An antibody against a Paenibacillaceae helix-turn-helix protein

The surface covered by the starting antibody was mostly helical: a patch of aliphatic and aromatic side chains, bordered by acidic residues and the protein's amino-terminal stretch. It belonged to a helix-turn-helix conjugative transposon-like domain-containing protein from Paenibacillaceae. Every structure and outcome here was computed, and none came from a binding measurement.

The target sequence: MENKDDAEMITDRQLLELMQAVRQKDPEAMLQLIQLYKEDIVNISKFIHMPKEDAVSEIILEFLEYIQRSD

The starting antibody Fv: VH: EVQLVQSGAEVKKPGESLKISCKGSGYTFRRRSIGWVRQMPGKGLEWMGVIFLIRSFIRYSPSFQGQVTISADKSISTAYLQWSSLKASDTAMYYCARTVWGDDGSSSFIYFDVWGKGTTVTVSS VL: QSVLTQPPSASGTPGQRVTISCSGSSSIDEDEGVYWYQQLPGTAPKLFIYRDDKRPSGVPDRFSGSKSGTSASLAISGLRSEDEADYYCAAWDDSLIAPVFGTGTKVTVL

The predicted pose of the binder on its target:
């Protein structure tokens, strides 16, 4: 099945709760959020002109900072 | 049911501004990205750009950079395409489409699994 | 210079096999795969093939894709009148750092 993630998709409520935990700097919530978005992070890195592992690390840091500062 | 509902047809004059919308329902809006595709009358499909919803990361096709603005309001599950000053050459159909990852990790920027019905924009004097 | 070139048209009679080529320039990324979209008249495009040769649920198995290098092909076996549509390939362009659509092929069922 081409979109198995849709069948297991986190709900809006669950995602907002996870984001709230990330704003409270819960390390397990941070890892869970990164894992949930790992494909997005890799795909965004395709637009970044730097070594792949550096681009991924930069995007992860910016992603966590974005969540921790805003809704 | 997963749906993308686009705003209605627009008839505008050159120089006017416009903001058209694409509302997602039936899925967690923040979990997927939204791409925009232009189709000029009688022409093919053109990728305009993409927005990632969990973080407002936006990438434009080089052909559209500086020509349009892509944005979103995540609180109402809605993405937007916006012009500050329309031209007659902006006359086209504009589709929004949801991107997903393939089960093999393929690129999401060309994997559009759900499309809106499109918004017709007509720009004439 | 189009990055993904398709013939402008193709035709067949009901029951025949029709193939549509998609020729990519050297800037087309071979690893990201080729996608195919069907656009029925007056409607939005619909994904028919992803990553070269895979079909989403609900797409008939008479549609098949293949790829060799930067060139790809969509085949429609057992052609039916409802297959009359425009077909677009799509791929990632390493030079543009963006996805691109092919020039499009109108399939006519005679």
């Amino acid at each position: 099945m081409e979109n198995k993630d849709d069948a297991e998709m986190i709900t809006d409520r669950q995602l907002l709760e996870l984001m709230q935990a990330v704003r409270q700097k819960d390390p397990e919530a941070m890892l869970q959020l990164i894992q949930l978005y790992k494909e997005d992070i890799v795909n965004i890195s395709k637009f970044i002109h730097m070594p792949k592992e550096d681009a991924v690390s930069e995007i992860i840091l910016e992603f966590l900072e974005y969540i921790q500062r805003s809704d | 049911e997963v749906q993308l509902v686009q705003s209605g047809a627009e008839v505008k004059k050159p120089g006017e501004s416009l903001k058209i919308s694409c509302k997602g329902s039936g899925y967690t809006f923040r979990r997927r990205s939204i791409g925009w595709v232009r189709q000029m009358p009688g022409k093919g499909l053109e990728w305009m750009g993409v927005i990632f919803l969990i973080r407002s990361f936006i990438r434009y096709s080089p052909s559209f950079q500086g020509q349009v603005t892509i944005s979103a309001d995540k609180s109402i599950s809605t993405a937007y395409l916006q012009w500050s000053s329309l031209k007659a050459s902006d006359t086209a159909m504009y589709y929004c489409a949801r991107t997903v990852w393939g089960d093999d990790g393929s690129s999401s920027f060309i994997y559009f699994d759900v499309w809106g019905k499109g918004t017709t924009v007509t720009v004439s004097s | 210079q189009s990055v993904l070139t398709q013939p402008p048209s193709a035709s067949g009679t009901p029951g025949q096999r029709v193939t549509i080529s998609c020729s990519g320039s050297s800037s087309i990324d071979e690893d990201e795969g080729v996608y195919w979209y069907q656009q029925l008249p007056g409607t939005a495009p619909k994904l028919f093939i992803y990553r070269d040769d895979k079909r989403p649920s609900g797409v008939p198995d008479r549609f098949s894709g293949s790829k060799s290098g930067t060139s790809a092909s969509l085949a429609i076996s057992g052609l039916r009148s409802e297959d009359e549509a425009d077909y677009y390939c799509a791929a990632w362009d390493d030079s543009l750092i963006a996805p691109v659509f092919g020039t499009g092929t109108k399939v006519t069922v005679l």

Numbering runs sequentially along each chain. Antibody residues are labelled heavy-chain or light-chain, and all other residues belong to the target.

Step 1 changed heavy-chain Ile54 to Asn. The isoleucine, in CDR-H2, had rested against Met19, Tyr37 and Phe63. The variant ranked lower than the starting design and could not be placed reliably on the target. A polar amide was probably a poor partner for that hydrophobic cluster.

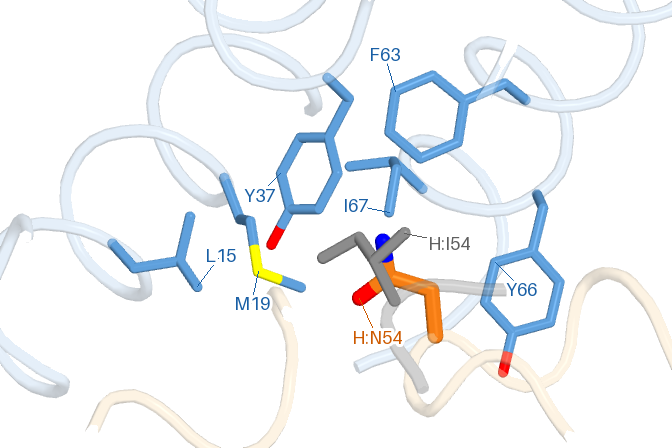
Heavy-chain Ile54 to Asn, overlaid on the earlier pose, with the old side chain gray, the new one orange, and target residues including Met19, Tyr37 and Phe63 blue. Only one of the repeated predictions is pictured each time, with dashes for its possible hydrogen bonds; only those that persist from model to model count as bonds in the text.

Step 2 combined heavy-chain Arg30 to Asn, heavy-chain Arg31 to Leu and light-chain Glu32 to Gln. The first arginine had touched Leu15 and hydrogen-bonded through its backbone to Tyr37. The second had lain against Met9, Ile10, Leu36 and Tyr37, and the glutamate had formed a salt bridge with Lys46. The combination was computed to be unfavorable. No dependable pose emerged, and although removing the charge pair may have hurt, no single mutation could be blamed.

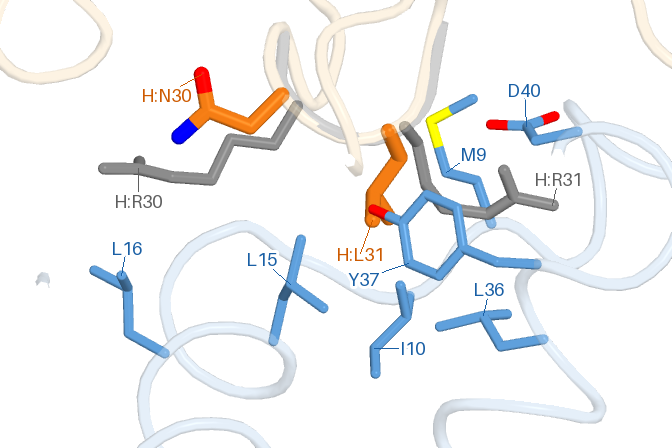
Heavy-chain Arg30 to Asn and Arg31 to Leu, overlaid on the earlier pose near Leu15, Leu36 and Tyr37.

In step 3, heavy-chain Thr28 to Val accompanied heavy-chain Phe52 to Arg. The threonine had hydrogen-bonded to the backbone of Ile10 and Asp12, while the phenylalanine had covered Asp40, Asn43 and Ile44. This was a poorer predicted binder, with an uncertain pose. Valine lacks threonine's hydroxyl and arginine lacks an aromatic ring, so either loss could have mattered.

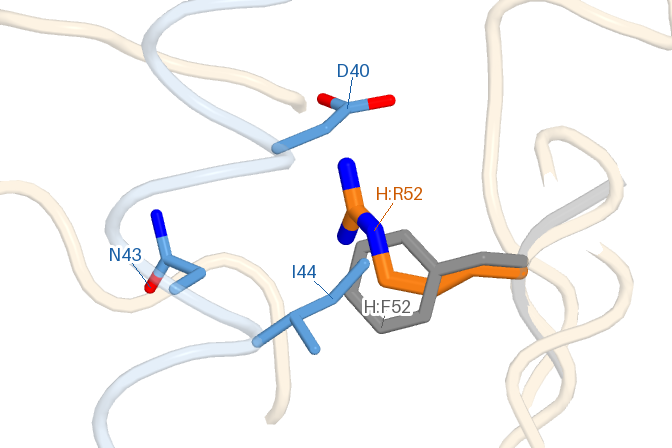
Heavy-chain Phe52 to Arg, overlaid on the earlier pose beside Asp40, Asn43 and Ile44.

Step 4 took heavy-chain Ile54 to Leu, Arg55 to Ser and Ile110 to Phe. The first had occupied the hydrophobic cluster, the second had touched Tyr66 and paired with Glu62, and the third had no stable contact. The ranking was essentially unchanged, so the starting design stayed. Of the cluster, the leucine reached only Tyr37; the serine grazed Ile44, and the phenylalanine found no steady partner. A salt bridge to Asp6 also disappeared. The contacts did not explain why these losses cost so little.

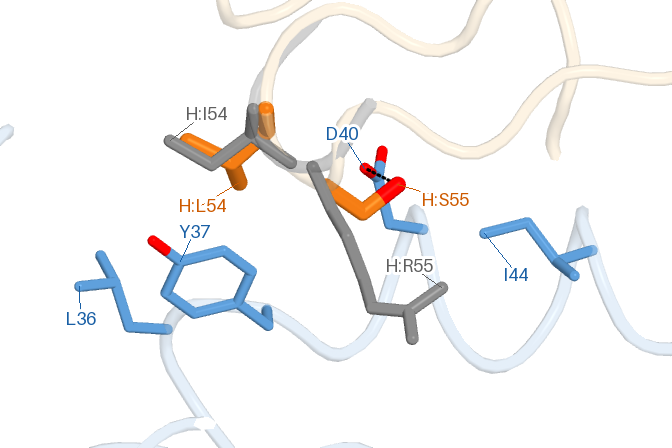
Heavy-chain Ile54 to Leu and Arg55 to Ser near Tyr37 and Ile44, with the old binder overlaid on the new pose.

Step 5 paired heavy-chain Arg30 to Leu with heavy-chain Ile54 to Leu, at the positions facing Leu15 and the Met19, Tyr37 and Phe63 cluster. The pair was predicted to stabilize the complex greatly, and this became the best design so far. Both leucines kept their predecessors' partners. An uncharged side chain plausibly suited Leu15 better, and leucine's shape may have fitted the cluster well, but neither mutation was tested alone.

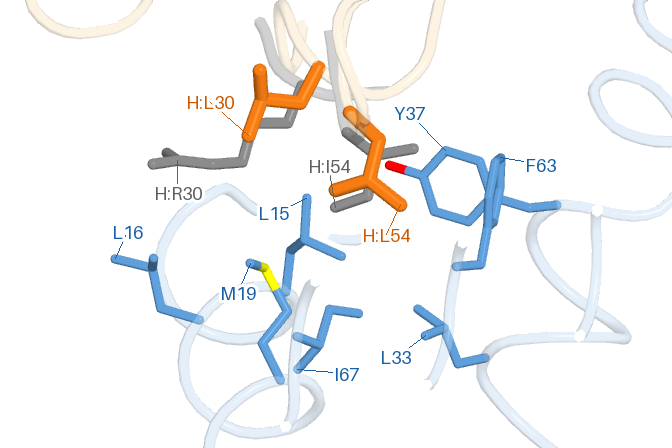
Heavy-chain Arg30 to Leu and Ile54 to Leu among Leu15, Met19, Tyr37 and Phe63.

Building on that design, step 6 changed heavy-chain Leu54 to Arg, within the cluster, and heavy-chain Val114 to Ile, which had no lasting target contact. The result was far inferior by the score and lacked a trustworthy pose. Pushing a charge among hydrophobic groups was the likelier cause, though it was not isolated.

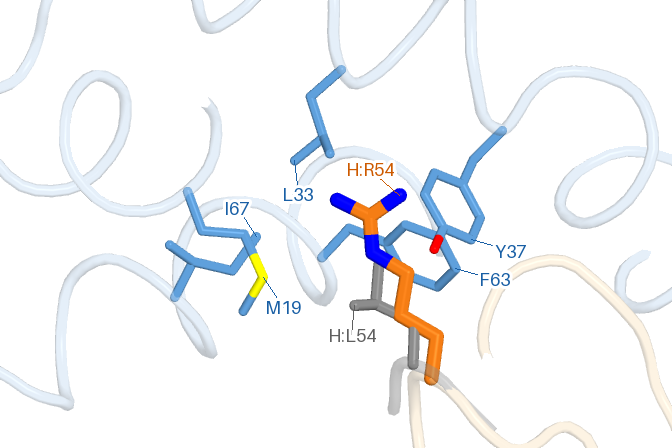
Heavy-chain Leu54 to Arg, overlaid on the earlier pose by Met19, Tyr37 and Phe63.

Step 7 introduced heavy-chain Leu54 to Pro, Ser107 to Arg and Ser108 to Asp. The leucine had filled the cluster, while the two CDR-H3 serines had only brushed the edge around Asn43 and Lys46. The variant ranked lower. Proline kept all three cluster partners and added a backbone hydrogen bond to Tyr66, and the new charged residues made only glancing contact. CDR-H1 traded Met9 for Asp12. Proline's rigidity or an arginine near Lys46 might have hurt, but the contacts gave no clear answer.

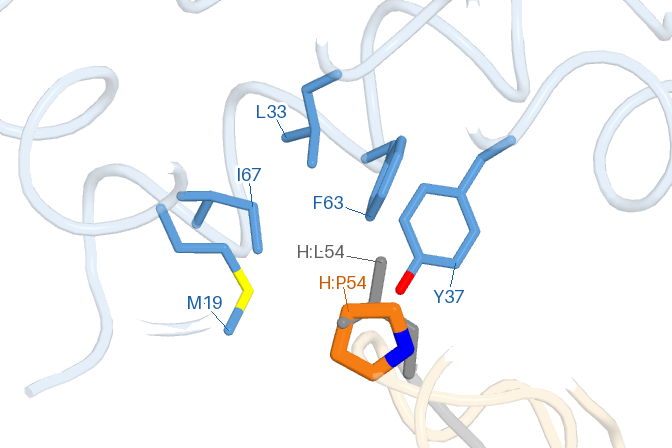
Heavy-chain Leu54 to Pro beside Met19, Tyr37 and Phe63.

Step 8 made heavy-chain Leu30 to Gly and heavy-chain Arg98 to Tyr. These residues had supplied packing against Leu15 and a salt bridge to Asp6, respectively. Together the mutations were predicted to destabilize the complex severely, and its arrangement became uncertain. Glycine offers no side chain to pack and tyrosine no positive charge, so both could have contributed.

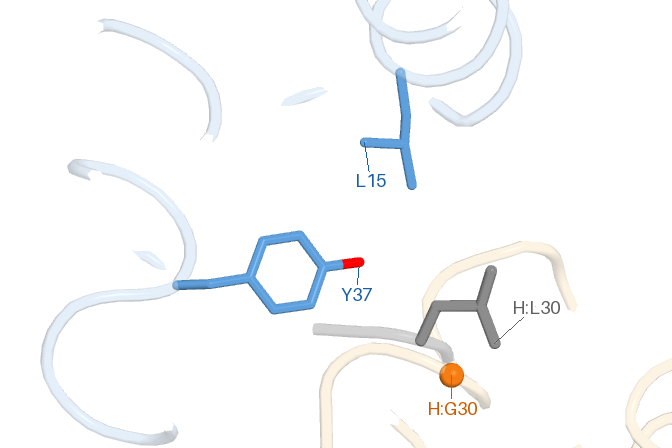
Heavy-chain Leu30 to Gly near Leu15 and Tyr37.

Step 9 changed only heavy-chain Leu54 to Val, again opposite Met19, Tyr37 and Phe63. It was a much poorer predicted binder, with no reliable placement. Hydrophobicity alone was apparently insufficient: valine, one carbon smaller than leucine or isoleucine, may not have filled the space.

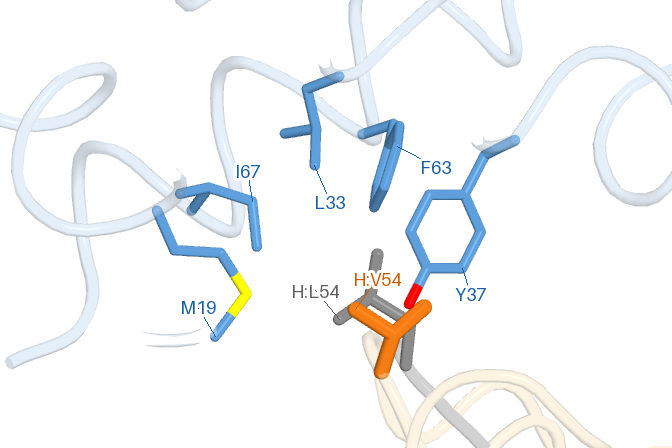
Heavy-chain Leu54 to Val facing Met19, Tyr37 and Phe63.

Step 10 was heavy-chain Arg32 to Ile. This arginine lay against Met9 and, in the starting design, had also paired with Asp6. The mutation was computed to be strongly unfavorable, leaving the pose unresolved. One packing contact hardly explained so large a drop; perhaps the positive charge mattered near this acidic stretch.

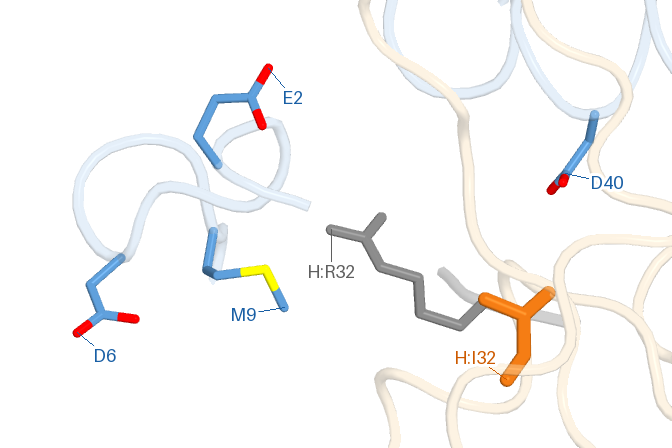
Heavy-chain Arg32 to Ile with Glu2, Asp6, Met9 and Asp40.

Step 11 changed heavy-chain Phe57 to Asn, where the ring had spanned Ile44 and Phe47. By the score, the variant was inferior. Asparagine retained Ile44 but lost Phe47. Elsewhere, new polar contacts formed with Glu8 and Asn43, while packing on Met9 was lost. The missing contact between aromatic rings was a likely cost.

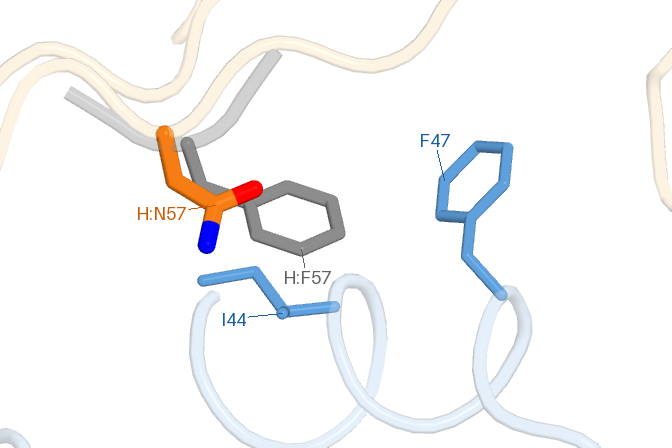
Heavy-chain Phe57 to Asn beside Ile44 and Phe47.

Step 12 tried heavy-chain Arg55 to Ser alone. In the best design so far, this arginine leaned on Phe63 and Tyr66. The mutation was computed to be favorable and was carried forward. Serine hydrogen-bonded to Tyr37 and nestled against it and Phe63. The pose shifted, with CDR-H1 leaving Met9 and gaining backbone hydrogen bonds to Asp12. A small hydroxyl side chain probably allowed a snugger fit. Its appearance in step 4 without an overall gain suggested that the surrounding residues mattered.

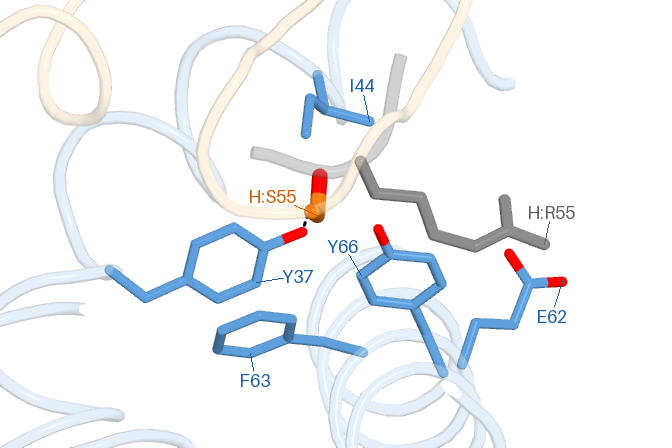
Heavy-chain Arg55 to Ser among Tyr37, Glu62, Phe63 and Tyr66.

Step 13 changed heavy-chain Ser106 to Asp, at a CDR-H3 position without a consistent target partner. The ranking hardly moved, and the mutation was not kept. Aspartate also stayed clear of the target, which presumably explained the indifference.

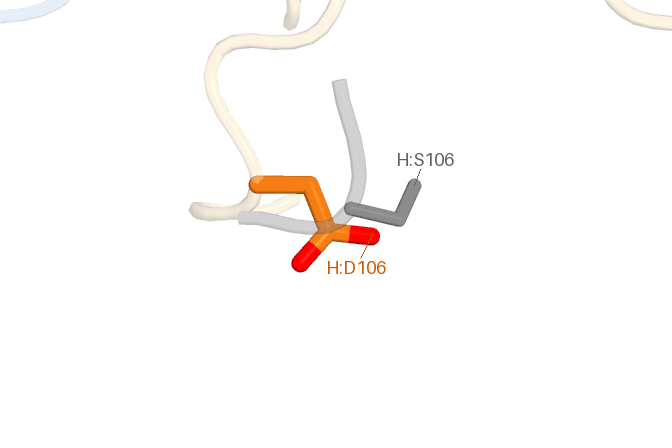
Heavy-chain Ser106 to Asp, with no target residue close enough to draw.

Step 14 brought together heavy-chain Trp101 to Ser, heavy-chain Gly102 to Asp and light-chain Trp92 to Phe. The heavy-chain tryptophan had touched Asn43, the glycine nothing steadily, and the light-chain tryptophan Lys46 and Phe47. The resulting antibody was a better predicted binder and became the best design so far. The serine met Glu39, the aspartate had no steady partner, and the phenylalanine kept Phe47. Heavy-chain Ser108 gained a backbone hydrogen bond to Asn43. Less bulk may have let the loops settle, but the credit belonged to the set.

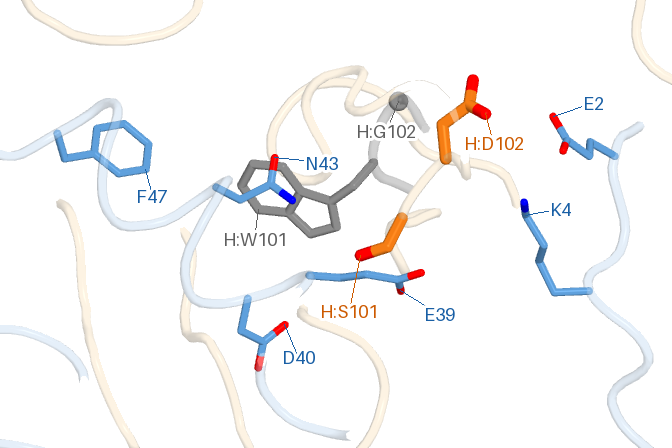
Heavy-chain Trp101 to Ser and Gly102 to Asp near Glu39, Asp40 and Asn43.

Step 15 took heavy-chain Phe57 to Leu, at the position bridging Ile44 and Phe47. This was predicted to destabilize the complex. Like asparagine, leucine held only Ile44, and light-chain Phe92 lost Phe47 as well. Both substitutions suggested that reaching Phe47 required the larger aromatic ring.

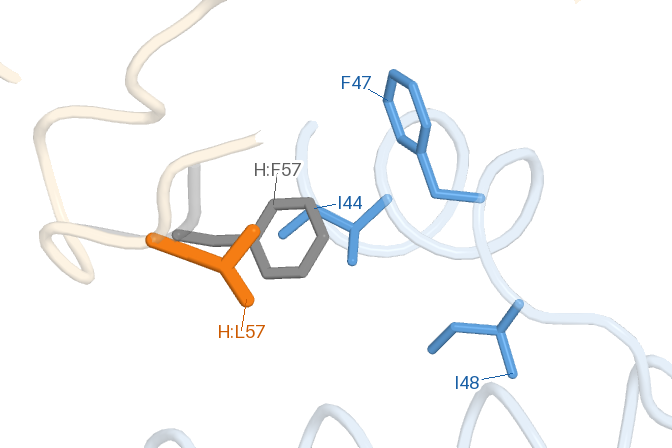
Heavy-chain Phe57 to Leu beside Ile44, Phe47 and Ile48.

The overall best was the design from step 14, which ranked far higher than the start and had a confidently predicted interface. It carried heavy-chain Leu30, Leu54, Ser55, Ser101 and Asp102, together with light-chain Phe92.

The final sequence: VH: EVQLVQSGAEVKKPGESLKISCKGSGYTFLRRSIGWVRQMPGKGLEWMGVIFLLSSFIRYSPSFQGQVTISADKSISTAYLQWSSLKASDTAMYYCARTVSDDDGSSSFIYFDVWGKGTTVTVSS VL: QSVLTQPPSASGTPGQRVTISCSGSSSIDEDEGVYWYQQLPGTAPKLFIYRDDKRPSGVPDRFSGSKSGTSASLAISGLRSEDEADYYCAAFDDSLIAPVFGTGTKVTVL

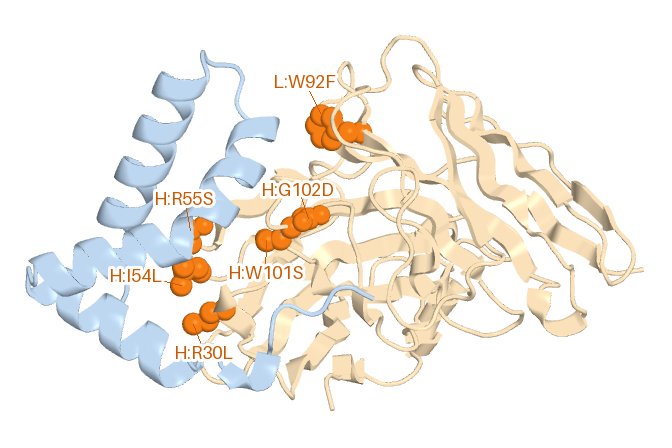
The final complex, with the target pale blue, the antibody pale orange and the changed side chains as orange spheres.

For this target, the predictions favored hydrophobic packing at three sites: heavy-chain Leu30 against Leu15 and Leu16, heavy-chain Leu54 against Tyr37 and Phe63, and heavy-chain Phe52 and Phe57 over Ile44 and Phe47, with heavy-chain Phe109 and light-chain Phe92 also meeting Phe47. Around these sat polar anchors: heavy-chain Thr28 at the Ile10 backbone, the CDR-H1 backbone at Asp12, the small heavy-chain Ser55 at Tyr37, heavy-chain Ser108 at Asn43, and light-chain Glu32 at Lys46. The predictions argued against a polar or undersized side chain at heavy-chain position 54, and probably a charged one, against giving up the ring of heavy-chain Phe57, and against replacing heavy-chain Arg32 with isoleucine.